Side-chain swaps in a minibinder against a Thermotogales diguanylate cyclase

The starting design was a 92-residue minibinder that laid two helices and part of a sheet against a diguanylate cyclase from Thermotogales, possibly just one domain of it. All complexes here were modeled, and the binding outcomes were predicted from them rather than measured.

Target sequence: MDGFHKLLTGEWVDSITRLPNHEFAKRIVDQLKQSEDLFYLLHVKLKFQASSDDLRNFVLSRVSSVIKHSVRIPKDFVCKMEGNDFCIVLHGIDDKEAKKIASRIKDSLHYLLLTYGSEKIQIDCDIEISTVGGAKDGDRNTL

Starting binder: SIEDEIEDSIFKTVALGVALEIDVDRQEAKISVVDYDTGITTEVTVKLIDGEVYGYDEDGNKLSEEEWKELLKKMLRIVEKNMRKDREALNN

Structure prediction before any mutation:
Amino acid sequence: MDGFHKLLTGEWVDSITRLPNHEFAKRIVDQLKQSEDLFYLLHVKLKFQASSDDLRNFVLSRVSSVIKHSVRIPKDFVCKMEGNDFCIVLHGIDDKEAKKIASRIKDSLHYLLLTYGSEKIQIDCDIEISTVGGAKDGDRNTL
Amino acid sequence: SIEDEIEDSIFKTVALGVALEIDVDRQEAKISVVDYDTGITTEVTVKLIDGEVYGYDEDGNKLSEEEWKELLKKMLRIVEKNMRKDREALNN
Repeated sequence: MDGFHKLLTGEWVDSITRLPNHEFAKRIVDQLKQSEDLFYLLHVKLKFQASSDDLRNFVLSRVSSVIKHSVRIPKDFVCKMEGNDFCIVLHGIDDKEAKKIASRIKDSLHYLLLTYGSEKIQIDCDIEISTVGGAKDGDRNTL
Repeated sequence: SIEDEIEDSIFKTVALGVALEIDVDRQEAKISVVDYDTGITTEVTVKLIDGEVYGYDEDGNKLSEEEWKELLKKMLRIVEKNMRKDREALNN
């Protein structure tokens, strides 16, 4: 049960956002590559200016909350990637729905007004949509 | 190994729409799935106590290794059934 130990000790948890981190996400994606089901991945790359680590951490914490409210919890899985990035795993939807969710996230972040001390922070993002899974007979690793 | 297969099944079920609630401060996690057909929730609480990982059912009973395996297999079967219903709905 090494994986549960890592999860429960926080080794696989991002300390800022409290989301599962990129190492946990990698293990999840590796499992999904073997699935007959098709999953959509949204890679959210934040764009904002931060004068300090405290400001950056404030932004990341608030963005994680916005993202979680923009998806279907618990059906959709949200994790923190490296840098200022997030990843969302979507199941049971088609391409049109995946694009709608990505647009909702982008809009929610674009119109989010954050103030930290005397600073006004504007956030934008780029969202890349990809797929994983859909394998039928054996390993279908395309990445 | 059997332990690796169980762990891989848990992580697969997390990614497939199982609720995962992690509390690192308490060293606990809750894993749950709702059966789409019945509306019944199946739940396990996972705790780290003195360096060891334990599973507990929704009544707070400590699970044996065999009970732990059977509960996770049950959750995986529910997830797979839910996924079939999602696929059917998507194709309609």

The binder's first helix ran along a hydrophobic patch formed by target Phe24, Ile28, Leu32 and Phe39. Binder Ile10, Ile31, Val46, Val53 and Trp68 surrounded target Phe4, while the second helix formed salt bridges with target Asp37 and Lys75. Every swap below was in the binder, and each mutant was built on and compared with the best design so far.

Ala15 to Leu with Val46 to Phe was predicted to weaken binding. On the first helix, Leu15 kept alanine's contacts with target Ile28 and Leu32 and added Gln31. In the sheet, Phe46 still met target Phe4, but binder Ile31 no longer did. The extra bulk may have crowded sites that were already filled.

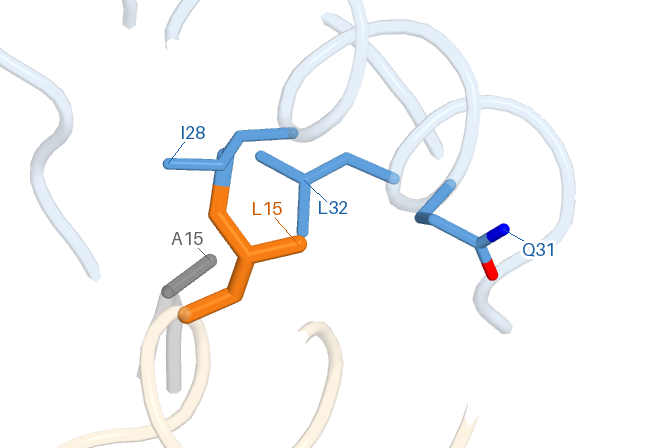
Ala15 to Leu beside target Ile28, Gln31 and Leu32, with the old side chain gray, the new one orange and target residues blue. Only one of the repeated predictions is pictured each time, with dashes for its possible hydrogen bonds; the description keeps to bonds found in a majority of the models.

Val24 to Pro with Met83 to Arg was a predicted loss. Loop residue 24 stayed against target Gly10 and Val13. On the second helix, Arg83 gave up methionine's contact with target His91 but gained a salt bridge to Asp37 and a hydrogen bond to Ser35. Those bonds may not have repaid the cost of a stiffer loop or a partly buried charge.

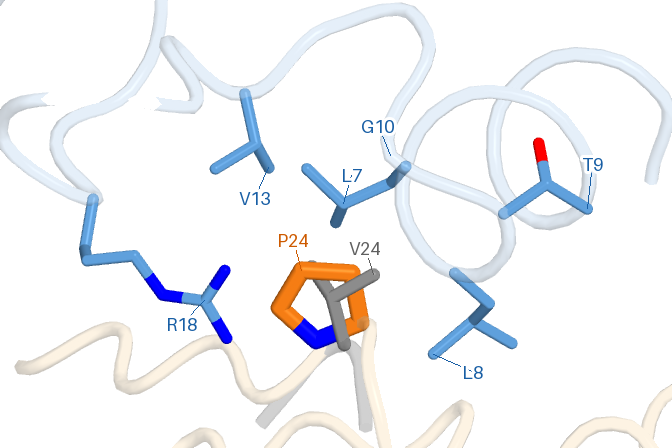
Val24 to Pro near target Gly10, Val13 and Arg18.

Leu48 to Gln with Gly51 to Ala was predicted to diminish binding sharply. Leu48 had rested against target His5 and Leu8 from the sheet, and loop residue Gly51 had grazed His5. The mutant could not be placed reliably, so its contacts were unknown. Glutamine may have suited that site poorly, or the loop may have needed glycine's flexibility.

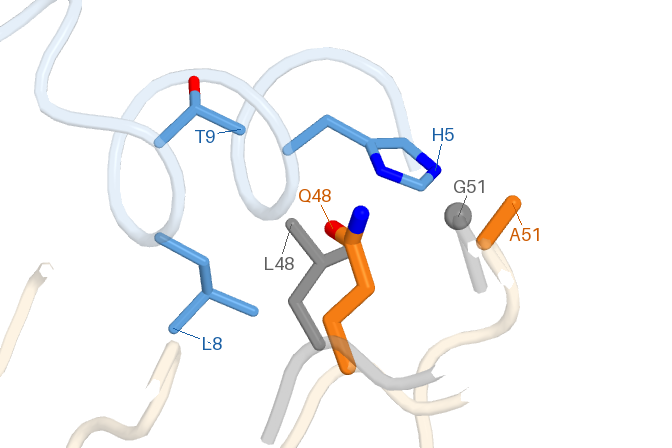
Leu48 to Gln and Gly51 to Ala, with target His5, Leu8 and Thr9.

Asp8 to Pro with Ala29 to Ser was strongly disfavored by the calculation. Position 8 lost a faint contact with target Gln31, position 29 still only brushed target Leu8, and binder Glu7 stopped leaning on target Gly3. Proline lacks the backbone amide hydrogen that a helix uses, so distortion of the first helix was a plausible cause.

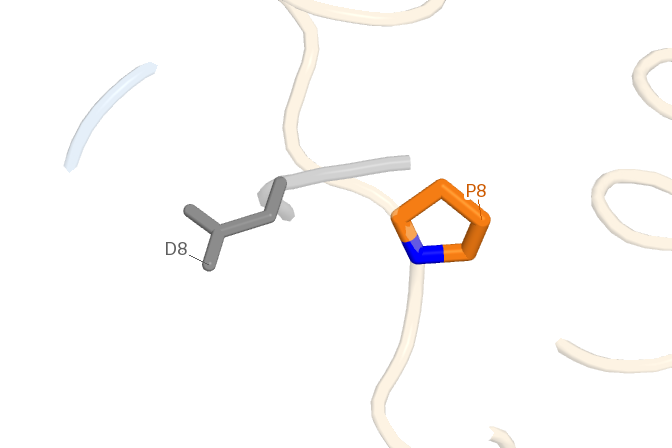
Asp8 to Pro, with the old binder overlaid on the new pose and no target residue near enough to draw.

Glu7 to Leu with Leu90 to Lys was predicted to bind more weakly. Glu7 had hydrogen-bonded to the backbone of target Gly3 and Phe4, near the start of a helix, where exposed amides welcome a carboxylate. Leucine touched both residues but could not make those bonds. Near the binder's end, Lys90 traded contacts with target Ile93 and Asp94 for a salt bridge to Glu97.

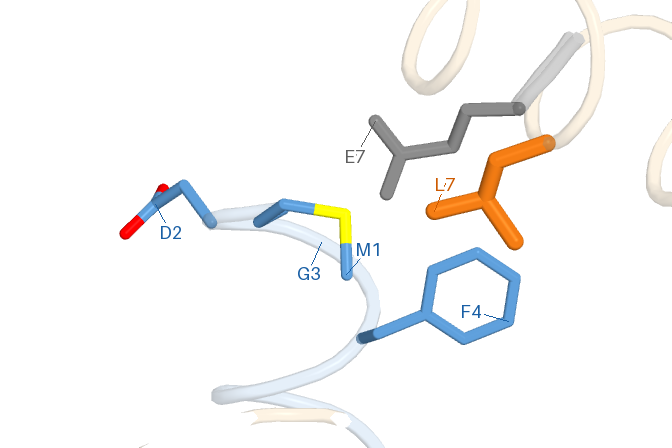
Glu7 to Leu beside target Met1, Asp2, Gly3 and Phe4.

Glu7 to Thr with Ile22 to Tyr left predicted binding about the same. Threonine also lost the backbone hydrogen bonds. On the first strand, however, Tyr22 kept target Leu7 and Val13, reached Pro20 and hydrogen-bonded to the backbone of Arg18, so the effects may have canceled. Neither swap was kept.

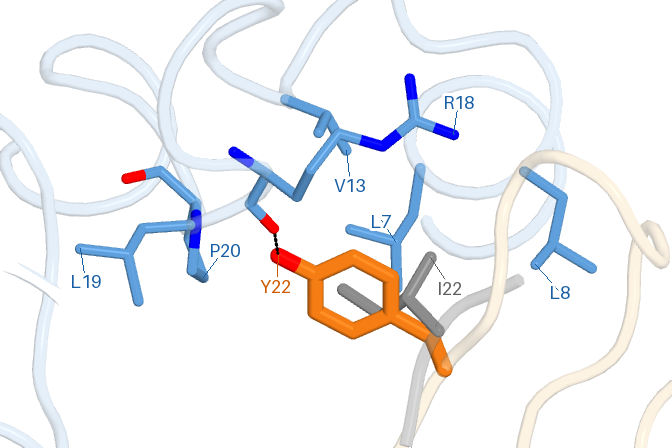
Ile22 to Tyr among target Leu7, Val13, Arg18 and Pro20.

Asp8 to Trp with Met83 to Phe was predicted to diminish binding. Trp8 lay against target Gln31, which aspartate had hardly reached, and Phe83 kept target His91 while exchanging Asp37 for Phe39. These reasonable-looking contacts did not explain the result.

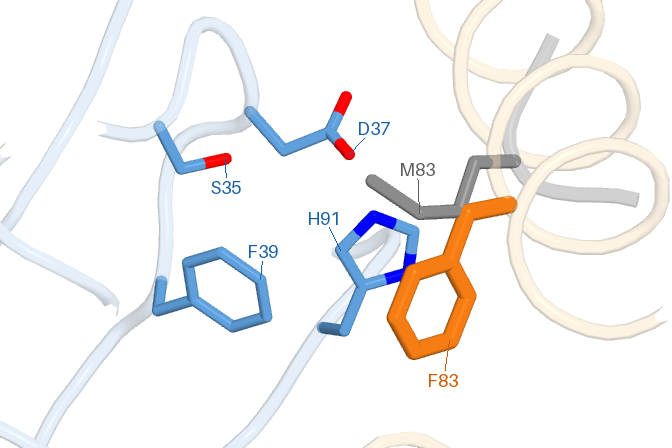
Met83 to Phe near target Asp37, Phe39 and His91.

Leu16 to Tyr with Val18 to Gly was predicted to strengthen binding, and this mutant replaced the start as the best design so far. At the end of the first helix, leucine had touched only target Phe39, whereas tyrosine also covered Leu32 and Ser35. A ring with a polar tip seemed suited to that mixed surface. Gly18, like valine, only skimmed target Pro74, but it may have eased the turn out of the helix.

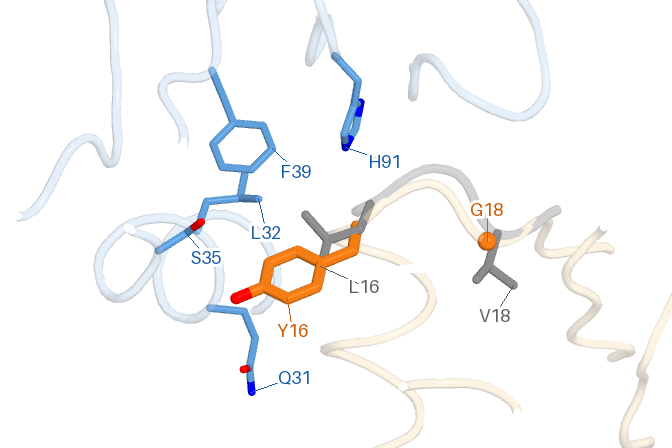
Leu16 to Tyr and Val18 to Gly, with target Leu32, Ser35 and Phe39.

Glu7 to Asp with Val14 to Gly was disfavored by the calculation. Aspartate kept the charge but lost the hydrogen bonds to target Gly3 and Phe4, probably because it was too short. Gly14 gave up valine's hydrophobic contact with target Ile28 and may also have loosened the helix.

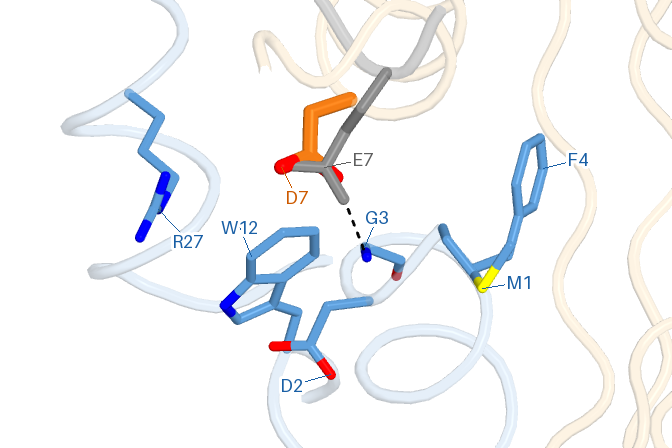
Glu7 to Asp near target Gly3, Phe4 and Arg27.

Tyr16 to Leu with Glu80 to Lys made little difference to predicted binding and was not kept. Leucine fell back to touching only target Phe39, and position 80 had no lasting target contact either way. This cautioned against crediting the earlier gain to tyrosine alone, since Gly18 may have contributed.

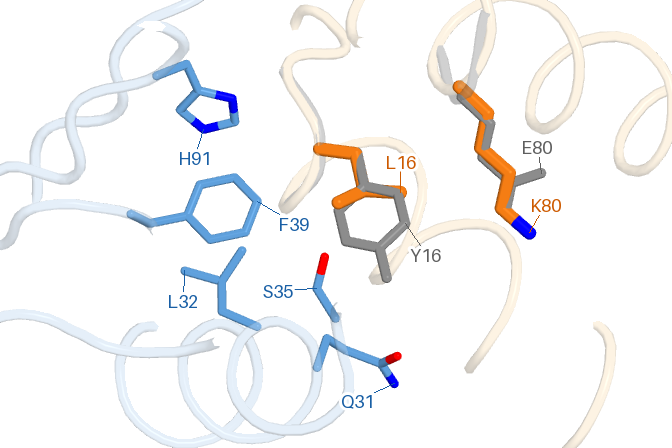
Tyr16 to Leu and Glu80 to Lys, with target Leu32, Ser35 and Phe39.

Ala15 to Gly with Leu90 to Val was predicted to weaken binding. Alanine had nestled against target Ile28, Gln31 and Leu32, and without its methyl group only glancing contacts remained. Val90 retained target Gly92 and Ile93 and added Asp94, making position 15 the likelier cause.

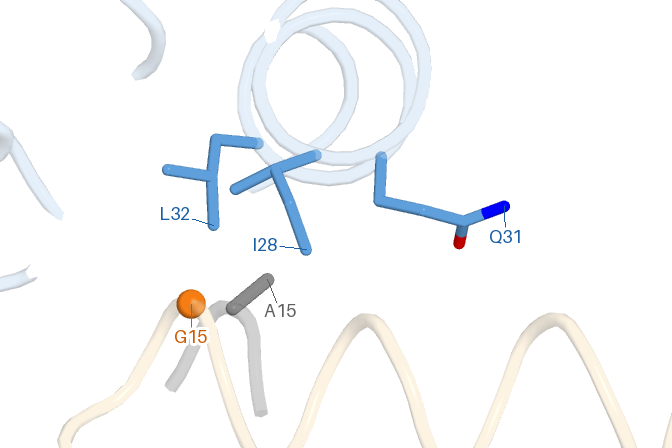
Ala15 to Gly beside target Ile28, Gln31 and Leu32.

Glu58 to Lys with Ser64 to Thr was neutral in the calculation and was not carried forward. Both were loop positions that made no consistent contact with the target before or after, which probably explained why even a charge reversal mattered so little.

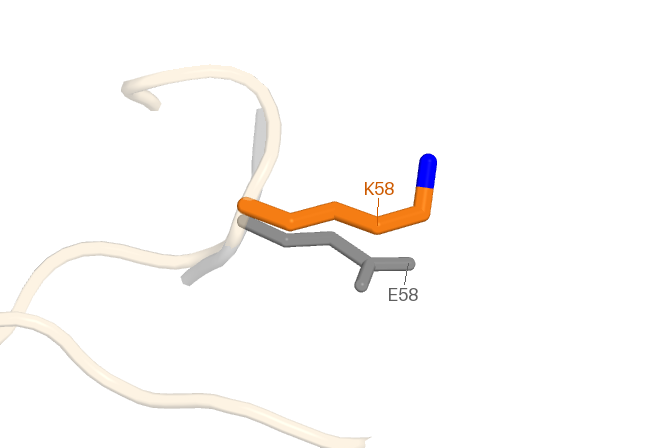
Glu58 to Lys, with no target residue close enough to show.

Ile10 to Phe with Ile31 to Leu was predicted to boost binding, and both swaps joined the best design so far. On the first helix, isoleucine had met only target Phe4, while phenylalanine reached Leu7 too, plausibly filling that hydrophobic corner better. Strand residue 31 had no stable target contact in either form, though leucine could have helped accommodate the ring within the binder.

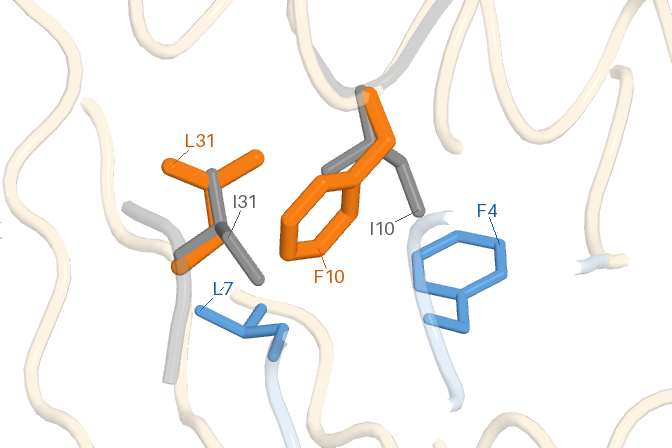
Ile10 to Phe and Ile31 to Leu, with target Phe4 and Leu7.

Phe10 to Tyr with Phe11 to Met was predicted to bind about as tightly, so both phenylalanines stayed. Tyr10 kept target Phe4 but lost Leu7. Met11 retained target Phe24 and Arg27 and added Gln31, while losing Gly3, Phe4, Leu7 and Trp12. The contacts did not explain why this was tolerated.

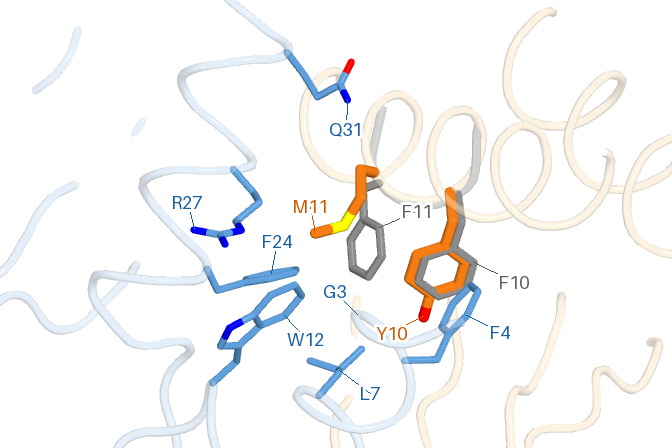
Phe10 to Tyr and Phe11 to Met among target Phe4, Leu7, Trp12, Phe24 and Arg27.

Lys12 to Arg with Lys47 to Arg left the prediction essentially unchanged and was set aside. Arg12 stayed against target Gln31 and added hydrogen bonds to it and Gln34, while position 47 still only grazed target Leu8. Polar bonds at an interface edge compete with water, which may have limited their value.

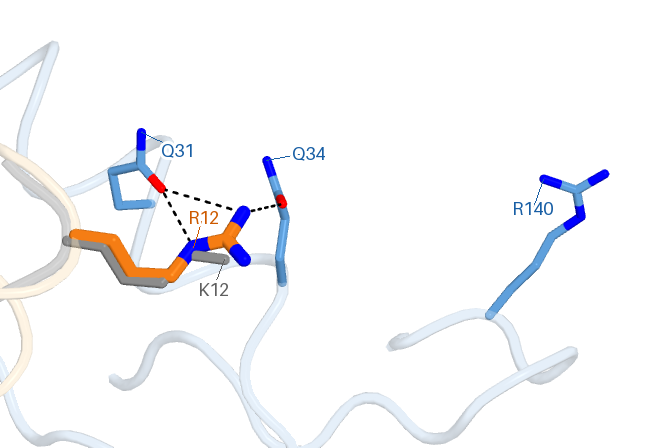
Lys12 to Arg near target Gln31, Gln34 and Arg140.

Ala15 to Tyr with Ala29 to Met was a predicted loss. Tyr15 added target Gln31 and Phe39 but lost a backbone hydrogen bond to His91, and Met29 extended from the second strand onto target Phe4, Leu7 and Leu8. Meanwhile binder Phe10 lost target Leu7, and binder Val14 lost target Ile28, suggesting that the larger side chains displaced their neighbors.

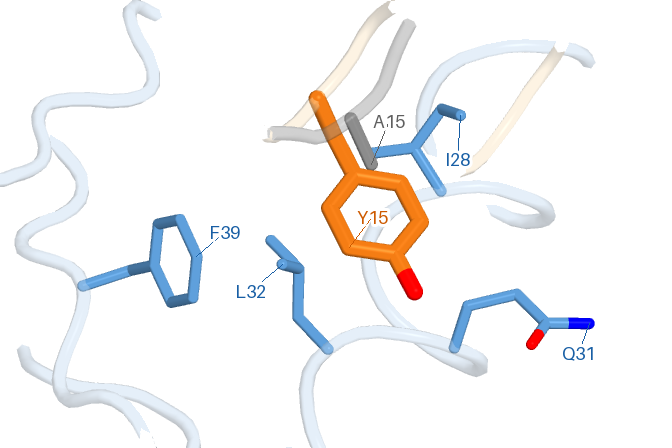
Ala15 to Tyr against target Ile28, Gln31, Leu32 and Phe39.

Asp8 to Phe with Met83 to Asp brought no clear predicted change and was not adopted. Phe8 rested on target Gln31, aspartate's former hydrogen-bond partner. Asp83 left target Phe39, bonded to the backbone of Gly92 and put a like charge beside Asp37, which lost its salt bridge to binder Arg87. New hydrogen bonds from binder Tyr16 to target Ser35 and Asp37 may have compensated.

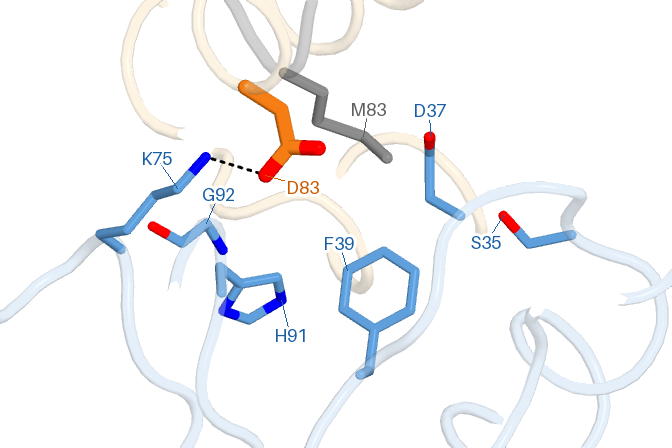
Met83 to Asp near target Asp37, Phe39 and Gly92.

Gln27 to Ile with Met83 to Arg was predicted to bind more weakly. On the second strand, Ile27 firmed up a marginal contact with target Leu8. Arg83 kept methionine's contacts with target Asp37 and Phe39 and again formed a salt bridge to Asp37. The contacts offered no clear reason for the loss.

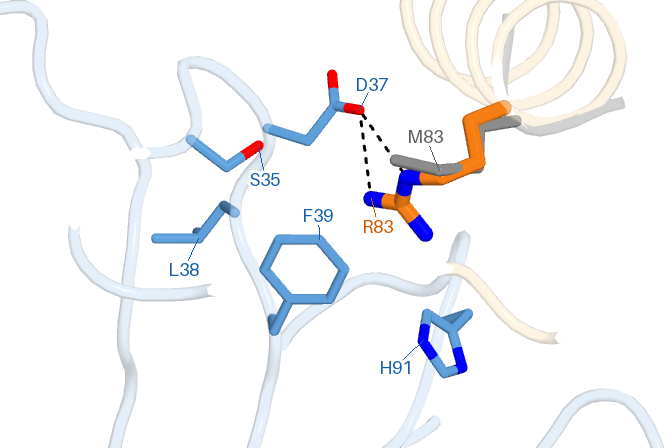
Met83 to Arg beside target Ser35, Asp37 and Phe39.

Val24 to Ile with Ala29 to Pro was predicted to weaken binding greatly. Ile24 lost valine's hold on target Gly10 and Val13, and although Pro29 met target Leu8, binder Glu7 lost its bonds to the backbone of target Met1 and Asp2. Proline may have disturbed the strand and shifted the binder's seating.

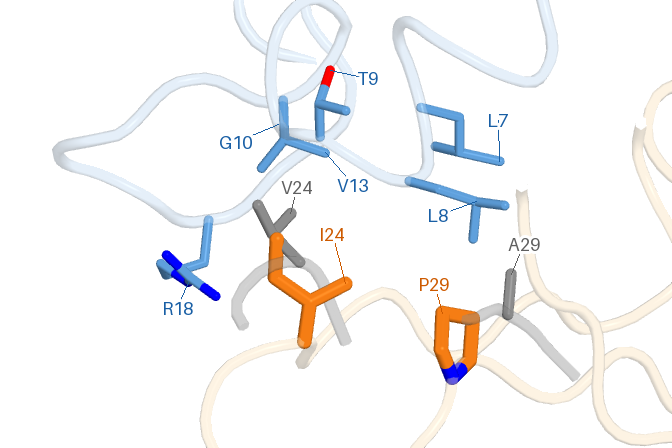
Val24 to Ile and Ala29 to Pro, with target Leu8, Gly10 and Val13.

The best design overall carried Ile10 to Phe, Leu16 to Tyr, Val18 to Gly and Ile31 to Leu. It was predicted to bind far more tightly than the start, with a confidently modeled interface.

Final binder: SIEDEIEDSFFKTVAYGGALEIDVDRQEAKLSVVDYDTGITTEVTVKLIDGEVYGYDEDGNKLSEEEWKELLKKMLRIVEKNMRKDREALNN

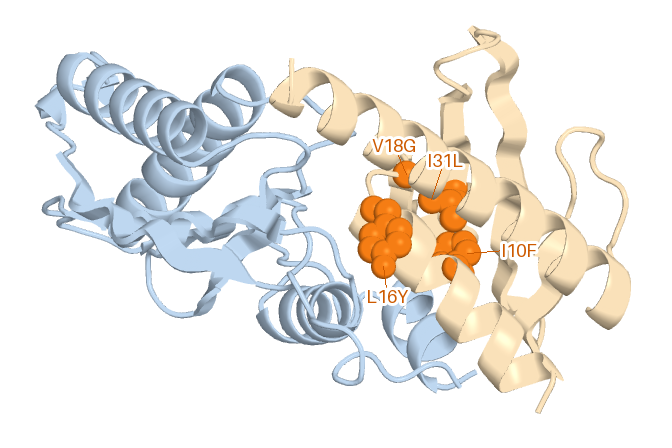
The final complex, with the target pale blue, the binder pale orange and side chains that differ from the start as orange spheres.

For this target, the predictions favored a closely fitted hydrophobic face on the binder's first helix: an aromatic ring at 10 against target Phe4, phenylalanine or perhaps methionine at 11 over target Phe24, and valine at 14 and alanine at 15 against target Ile28. Every mutant that enlarged or shrank binder Ala15 was disfavored. They also favored Tyr16 together with Gly18 where that helix ended. Since all swaps came in pairs, these single-position preferences remained inferences.

Around that face, the predictions favored keeping binder Glu7 to reach the backbone at the target's N terminus, Val24 against target Val13, Leu48 against target Leu8, a small alanine at 29, and Met83 and Leu90 on the second helix. They argued most strongly against mutants that put proline in the first helix or second strand, or that combined a polar residue at 48 with the loss of Gly51. Extra salt bridges and hydrogen bonds at the rim were not enough to bring a predicted gain.